# An antibody Fv against a bacterial integrase, change by change

## The starting design

The starting design is an antibody Fv that sits across a helix and neighbouring strands and loops of its target, an integrase from Gammaproteobacteria (possibly a single domain). All structures and binding effects here are computed, and none has been measured.

Target sequence: MVSLSVNITNAAVISALIRAETLIMFLSAKGVQVKSVSLRHAQPVIRIARHAWCDEIKKQGRARFDHTGNDRFGRFRQGVYLDESGCRVVWSESIH

Starting design: VH: EVQLVQSGAEVKKPGSSVKVSCKASGGSFSNSVISWVRQAPGQGLEWMGGIIVGYDVTNYAQKFQGRVTITADESTSTAYMELSSLRSEDTAVYYCARANYYPITRIDSWGQGTLVTVSS VL: NFMLTQPHSVSESPGKTVTISCTRSSGDIRGNYVYWYQQRPGSAPTTVIYRNDKRSSGVPDRFSGSIDSSSNSASLTISGLKTEDEADYYCQSFDNSPAHYVFGGGTKLTVL

Modelled complex:
Amino acid sequence: MVSLSVNITNAAVISALIRAETLIMFLSAKGVQVKSVSLRHAQPVIRIARHAWCDEIKKQGRARFDHTGNDRFGRFRQGVYLDESGCRVVWSESIH
Amino acid sequence: EVQLVQSGAEVKKPGSSVKVSCKASGGSFSNSVISWVRQAPGQGLEWMGGIIVGYDVTNYAQKFQGRVTITADESTSTAYMELSSLRSEDTAVYYCARANYYPITRIDSWGQGTLVTVSS
Amino acid sequence: NFMLTQPHSVSESPGKTVTISCTRSSGDIRGNYVYWYQQRPGSAPTTVIYRNDKRSSGVPDRFSGSIDSSSNSASLTISGLKTEDEADYYCQSFDNSPAHYVFGGGTKLTVL
């Protein structure tokens, strides 16, 4: 039984965590490994391992990319997916 | 498809409360986010608050905090919005709107609206 | 906490094109998706555009949505205007802090 009395002080954080949990369950059902979850100004940011799901998102035109840096084997970028509840999913991928 | 049917129009006196119902059919009620949006005569849409039904978690717009209570009854697939300490500026059409919670979707259904008139 | 500003009214002749703007007051318009609703008199709103530029099922191709980062705004464009397009149009976005919906003030479209 989940019955929470959410006061105004923490409502944003609690709402964000519930939205993140829901998105993590969706990603888990797709076989996507979640590495970490963080909140940035109450916005959930879910970091995942690169997965075929990321390619589906790119094909749908629902991915954005940040230019983030280099390693000894080449350039990499951060993929970003924004869901309709305001959560972000991020992953790192090689540009080769 | 989810359909939302709201309770009928009400006439209320200042200082009283109103409780509007929103009955859902089709789809999964527990997997819903139900929002309440009002529209004063000749005015725009104003979000009042919402509930994640399966978690029984509510959020309210700051303007209505302390006056609005949003609840849901899963056994009857009905959401409720209660607004207390009514004033004449609360005269509006009150809508419920539904979105899927998992997977998250856009608003996919609107109720027909409930006119609440606050007059002396 | 941000606002979405729309023109109060727009009008145009049948067959022409109209664009309704929706400007976000603070924070990046790209921070959350923009939605557009159509509301005819006496009726509940219906979604015509979701996720910035996707048409809802049954919405004609002449409706389109777009985002302009430089003006921090979204736009609804209706081409080939028909008299049945006469309605109020609202943009809407999501604010994470706290989690809530933000609606624009609405735009009355008149087809003359």

Numbering is sequential along each chain. Binder residues carry the label VH or VL; all others belong to the target.

VH covers the helix, with VH Tyr55, VH Val57 and VH Tyr101 gathered around Ile18. VL faces the stretch from Leu82 to Ser85, where Glu84 takes a hydrogen bond from VL Tyr35 and forms a salt bridge with VL Arg51. Each step is compared with the reference, the best design up to that point.

## Step 1: VH Y102L, VH R106G and VL R30Y

VH Tyr102 lies against Thr22, Met25 and Phe26 and hydrogen-bonds to the Phe26 backbone. VH Arg106 grazes Glu84, and VL Arg30 sits near the likewise positive Arg64. What happens when all three are replaced?

Prediction: The modelled interface deteriorates sharply, and the start remains the reference. No reliable pose emerges. Lost aromatic packing or a loop loosened by glycine could be responsible, but the changes cannot be separated.

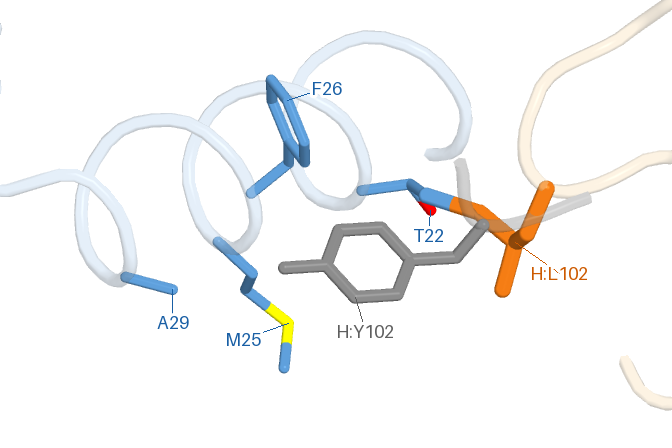
VH Y102L near Thr22, Met25 and Phe26, with the old side chain gray, the new one orange and target residues blue. Here and below, any dashes link polar atoms that lie close in one sampled model; the description keeps to bonds found in a majority of the models.

## Step 2: VL N96Y

VL Asn96 rests against Gln43. How does a tyrosine fare there?

Prediction: The variant is inferior by the score and is dropped. Its placement on the target is uncertain, so crowding by the larger ring is only a possible explanation.

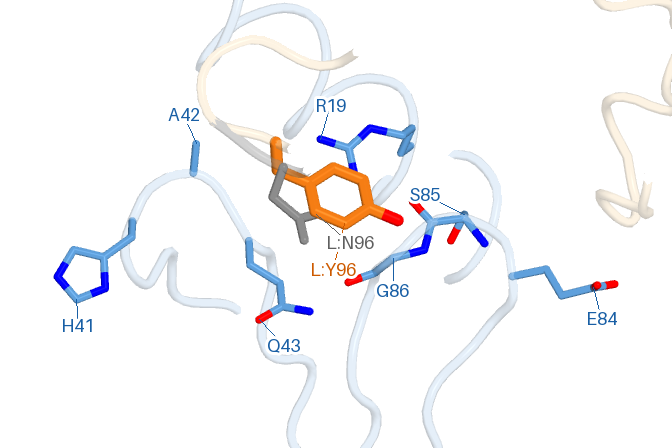
VL N96Y, with Arg19, Ala42, Gln43 and Ser85.

## Step 3: VH P103S

VH Pro103, in CDR-H3, makes no consistent contact with the target. Does a serine here matter?

Prediction: The modelled interface improves greatly, and this becomes the reference. The serine only brushes Glu84 and Ser85, but neighbouring VH Ile104 gains packing against Arg19 and a backbone-to-backbone hydrogen bond with Glu84. VH Ile52 reaches Ser15, while some VH contacts with Ile18, Thr22 and Phe26 disappear. Proline restricts the backbone, so removing it probably lets the loop settle against Glu84.

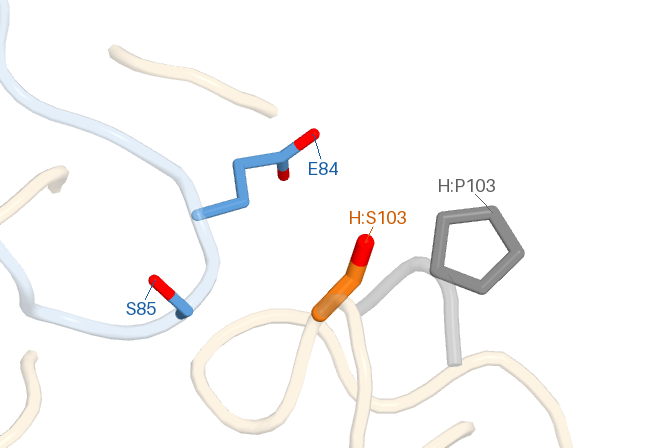
VH P103S beside Glu84 and Ser85, with the old binder laid onto the new pose.

## Step 4: VL R30W

VL Arg30 now leans on Arg64, bringing two positive charges together. What does an uncharged tryptophan do?

Prediction: The score is about level, so the reference stands. Tryptophan also lies against Arg64, which suggests that the repulsion costs little.

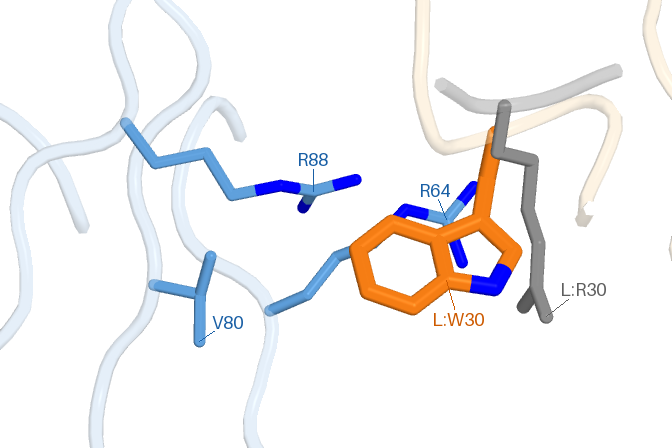
VL R30W, with Arg64, Val80 and Arg88.

## Step 5: VH Y101L

VH Tyr101 covers Ile18 and Thr22 on the helix. How does leucine compare?

Prediction: The modelled interface is about as good as before, and the change is not kept. Leucine contacts just Ile18, so the ring and hydroxyl appear dispensable.

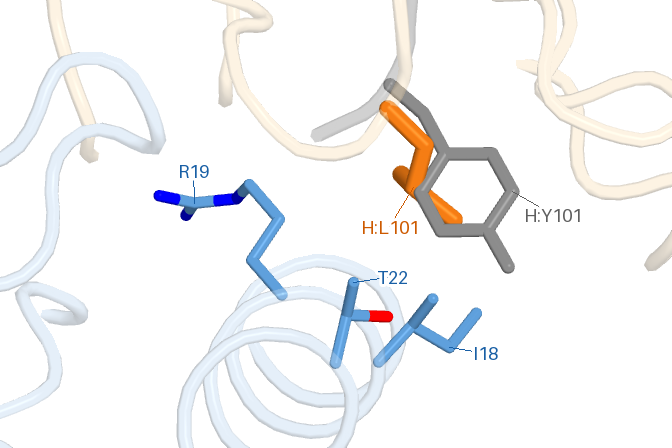
VH Y101L beside Ile18, Arg19 and Thr22.

## Step 6: VH I104P, VL N32Q and VL Y33T

VH Ile104 touches Arg19 and Ser85, and its backbone pairs with that of Glu84. VL Asn32 skims Leu82 and Gly86. VL Tyr33 lies on Leu82 and Glu84, hydrogen-bonding to Arg62 and the Leu82 backbone. What follows from changing them together?

Prediction: The result is far inferior by the score and is discarded, with no dependable pose to inspect. Proline lacks a backbone NH and threonine lacks tyrosine's reach, so either might disrupt the contacts around Glu84.

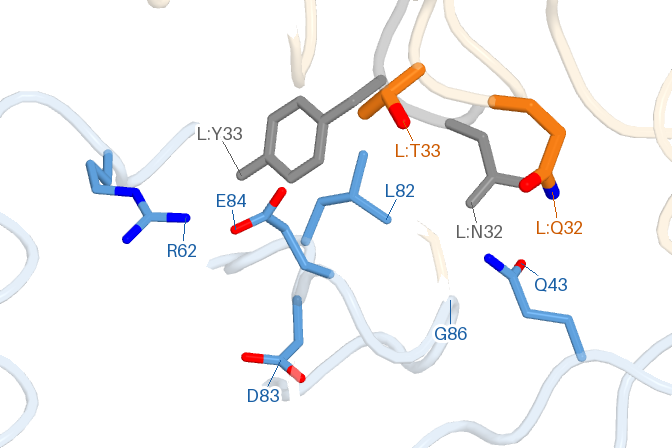
VL Y33T and VL N32Q laid onto the earlier design's pose, with Gln43, Arg62, Leu82 and Glu84.

## Step 7: VH Y102R and VL G31T

VH Tyr102 now rests on Thr22, while VL Gly31 lightly touches Gln43 and Leu82. How do arginine and threonine fare in their places?

Prediction: The modelled interface improves, and both changes carry forward. VH Arg102 lies along Thr22 and Phe26 and forms a salt bridge with Asp83. The backbones of VL Thr31 and VL Arg30 hydrogen-bond to Gln43 and Arg88, respectively, though VL Arg30 stops packing against Arg64 and VH Tyr101 leaves Ile18. A long chain with a positive tip plausibly suits a hydrophobic patch beside an acid, but either change could account for the gain.

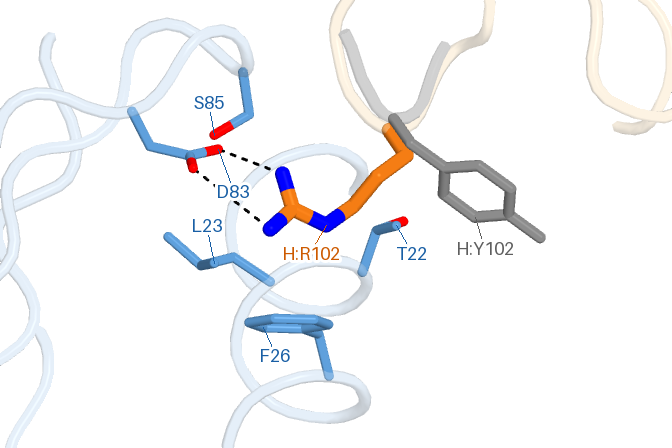
VH Y102R, with Thr22, Phe26 and Asp83.

## Step 8: VH D56A

VH Asp56 makes glancing contact with Leu4. What if it is trimmed to alanine?

Prediction: By the score there is little difference, and aspartate stays. Alanine merely skims Ser3 and Leu4, suggesting a peripheral position.

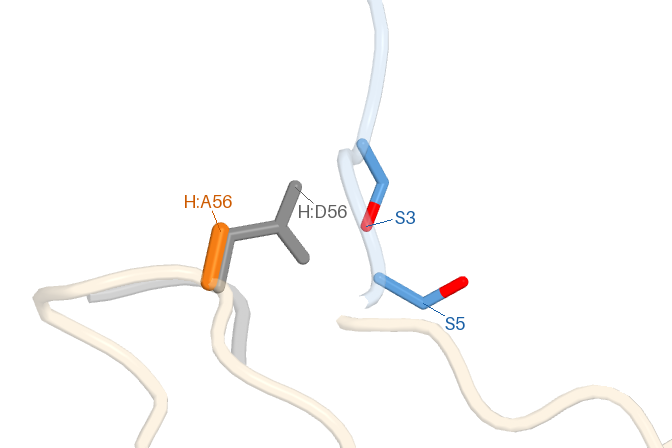
VH D56A near Ser3 and Ser5.

## Step 9: VH D56E and VL Y35R

VH Asp56 still grazes Leu4, and VL Tyr35 hydrogen-bonds to Glu84. What comes of lengthening the first and making the second positive?

Prediction: The modelled interface deteriorates, so neither change is kept. VH Glu56 brushes Val6, VL Arg35 finds no stable partner, and VH Gln65 loses Ile8. The missing bond to Glu84 is a likely cause, though not isolated. Placing an arginine near an acid does not guarantee a salt bridge.

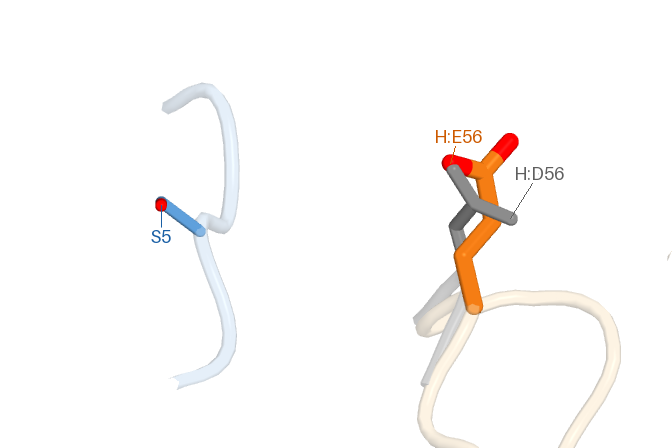
VH D56E near Ser5.

## Step 10: VL P98L

VL Pro98, in CDR-L3, only just reaches Ala12. What does leucine do here?

Prediction: This design is superior by the score and becomes the reference. Leucine touches Ala12 just as lightly, but VL Ala99 now settles against that residue, while VL Asn96 loses a hydrogen bond to Arg19. The contacts alone hardly explain the gain; a less constrained loop may fit better.

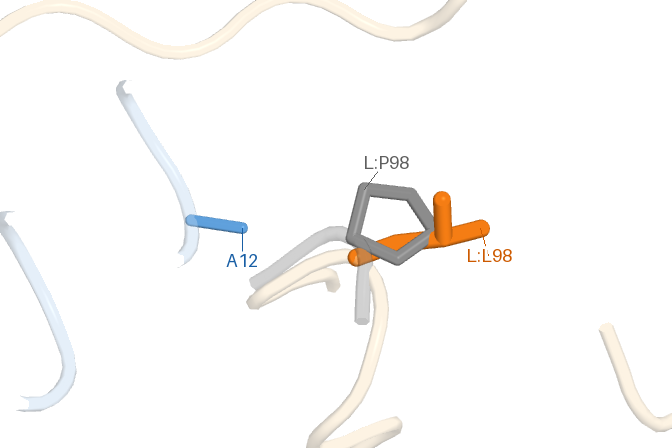
VL P98L beside Ala12.

## Step 11: VH Y101L, VH R102K and VH I104F

In the current reference, VH Tyr101 has no persistent contact and VH Arg102 holds only Thr22. VH Ile104 meets Arg19 and Ser85 and bonds to the Glu84 backbone. How does this reworking of CDR-H3 turn out?

Prediction: The modelled interface improves, and all three changes enter the reference. VH Leu101 covers Ile18 and Thr22, VH Lys102 lies on Thr22 and Phe26 with a salt bridge to Asp83, and VH Phe104 keeps the isoleucine's contacts. VH Ile52 and VH Val57 close onto Ile18, and the VL Thr31 backbone bonds to Arg88. In exchange, VH Ser103 loses packing with Glu84, and VL Tyr33 its bond to Arg62. Fuller coverage of the helix may explain the gain, but no single change can claim it, and VH Y101L alone is neutral in step 5.

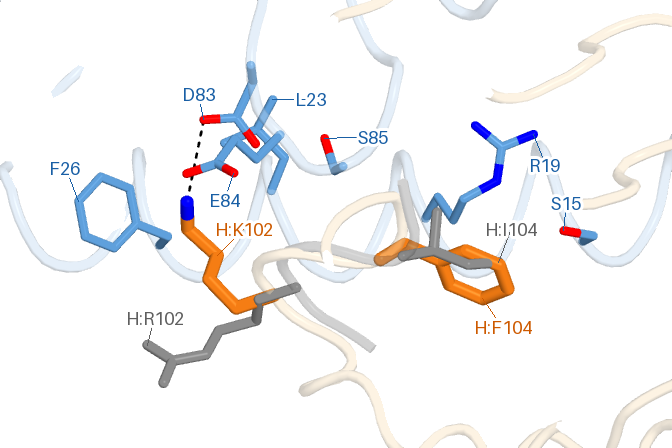
VH R102K and VH I104F, with Arg19, Phe26, Asp83, Glu84 and Ser85.

## Step 12: VH Y55W

VH Tyr55 presses against Ile18 and hydrogen-bonds to Glu21. What does a larger ring bring?

Prediction: The modelled interface holds roughly steady, and tyrosine remains. Tryptophan keeps Ile18 but loses the hydrogen bond, so packing may be what matters most here.

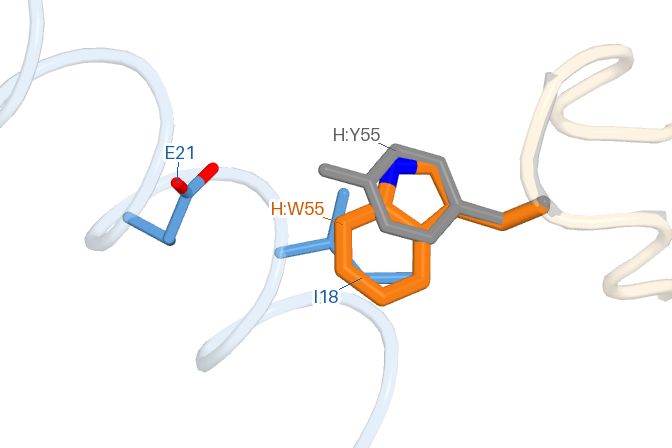
VH Y55W beside Ile18 and Glu21.

## Step 13: VL S97Y

VL Ser97 has faint contact with Ala12 and Ala42. How does a much larger side chain fare?

Prediction: The variant roughly ties by the score and is set aside. Tyrosine lies against His41 and Ala42, and VL Asn32 gains a hydrogen bond to Gln43. These extra contacts apparently bring little net benefit.

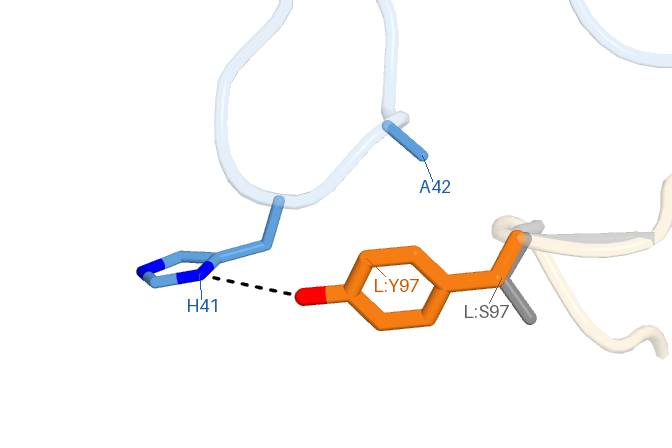
VL S97Y beside His41 and Ala42.

## Step 14: VH S103E

VH Ser103 brushes Glu84 and Ser85. What happens with an acid in its place?

Prediction: The score scarcely moves, and serine is retained. Glutamate rests against Glu84 despite their shared charge. This tolerance suggests that step 3 owes more to removing proline than to adding serine.

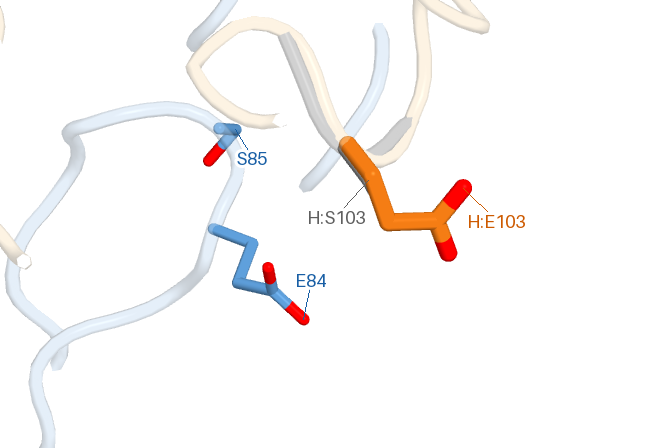
VH S103E beside Glu84 and Ser85.

## Step 15: VH L101Y, VH T105H and VL R30G

VH Leu101 covers Ile18 and Thr22. VH Thr105 sits against Glu84, bonding to its backbone through both main chain and hydroxyl. The VL Arg30 backbone bonds to Arg88. What is the combined effect of replacing them?

Prediction: The modelled interface deteriorates, leaving the reference in place. VH Tyr101 keeps only Thr22. VH His105 retains the main-chain bond but lacks the hydroxyl's, and shifts its packing to Ser85 and Gly86. VL Gly30 still bonds to Arg88. VH Lys102 loses Thr22 and its salt bridge, and VL Tyr33 leaves Asp83. These losses probably outweigh new bonds from VL Asn32 to Gln43 and VL Tyr33 to Arg62, though no one change can be blamed.

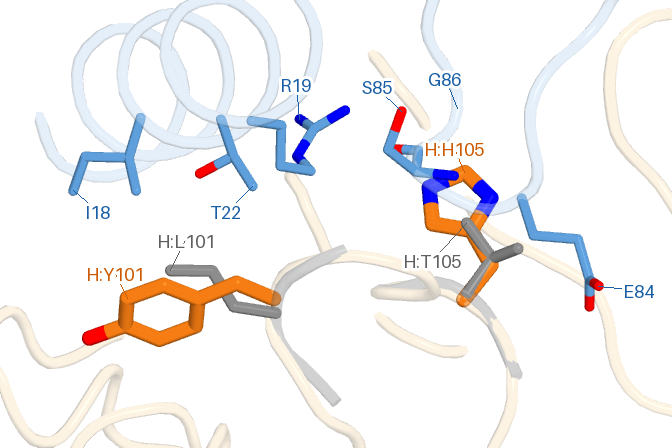
VH T105H and VH L101Y, with Ile18, Thr22, Glu84, Ser85 and Gly86.

## Step 16: VL S97I

VL Ser97 still skims Ala12 and Ala42. What about a branched hydrophobic residue?

Prediction: The modelled interface is essentially unchanged, and the reference stands. Isoleucine only grazes Ala12, His41 and Ala42, consistent with a tolerant position at the rim.

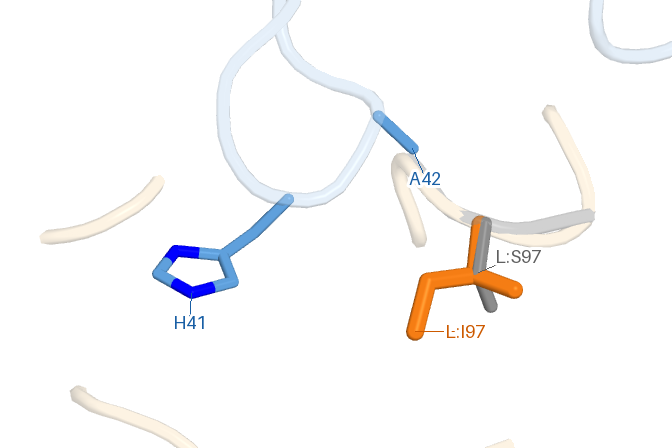
VL S97I beside His41 and Ala42.

## The best design

The design from step 11 is the overall best, far superior to the start by the score, and its interface is predicted with confidence. It carries VH Y101L, Y102K, P103S and I104F, together with VL G31T and P98L.

Final design: VH: EVQLVQSGAEVKKPGSSVKVSCKASGGSFSNSVISWVRQAPGQGLEWMGGIIVGYDVTNYAQKFQGRVTITADESTSTAYMELSSLRSEDTAVYYCARANLKSFTRIDSWGQGTLVTVSS VL: NFMLTQPHSVSESPGKTVTISCTRSSGDIRTNYVYWYQQRPGSAPTTVIYRNDKRSSGVPDRFSGSIDSSSNSASLTISGLKTEDEADYYCQSFDNSLAHYVFGGGTKLTVL

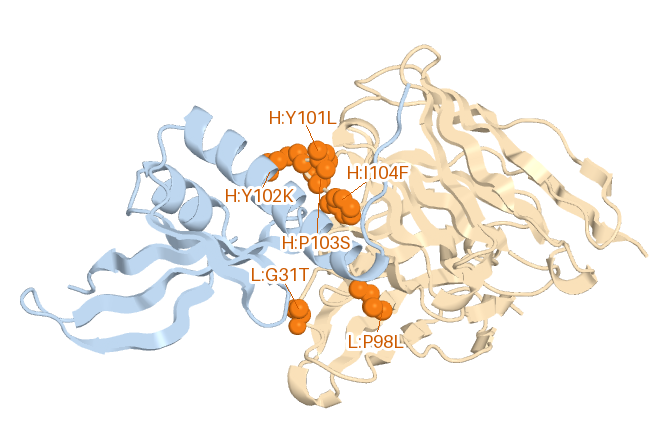
The whole final complex, with the target pale blue, the binder pale orange and side chains that differ from the start as orange spheres.

## What does this target want from a binder?

The predictions favor hydrophobic cover on the helix: VH Ile52, VH Tyr55, VH Val57 and VH Leu101 around Ile18, and isoleucine or phenylalanine at VH 104 against Arg19. At VH 102, the better-scoring designs have a long, positive side chain that can span Thr22 and Phe26 and reach Asp83.

They also favor a polar network around Glu84. VH Phe104 and VH Thr105 pair with its backbone, VL Tyr35 supplies a hydrogen bond, and VH Arg106 and VL Arg51 form salt bridges, with the VL Tyr33 ring alongside. Residues other than proline are preferred at VH 103 and VL 98, probably because they let neighbours fit.

The predictions disfavor tyrosine at VL 96 and combinations that disturb the Glu84 network, although those changes are never tested singly. Little is expected from the single substitutions tried at VH 55, VH 56, VL 30 and VL 97, even where they add contacts.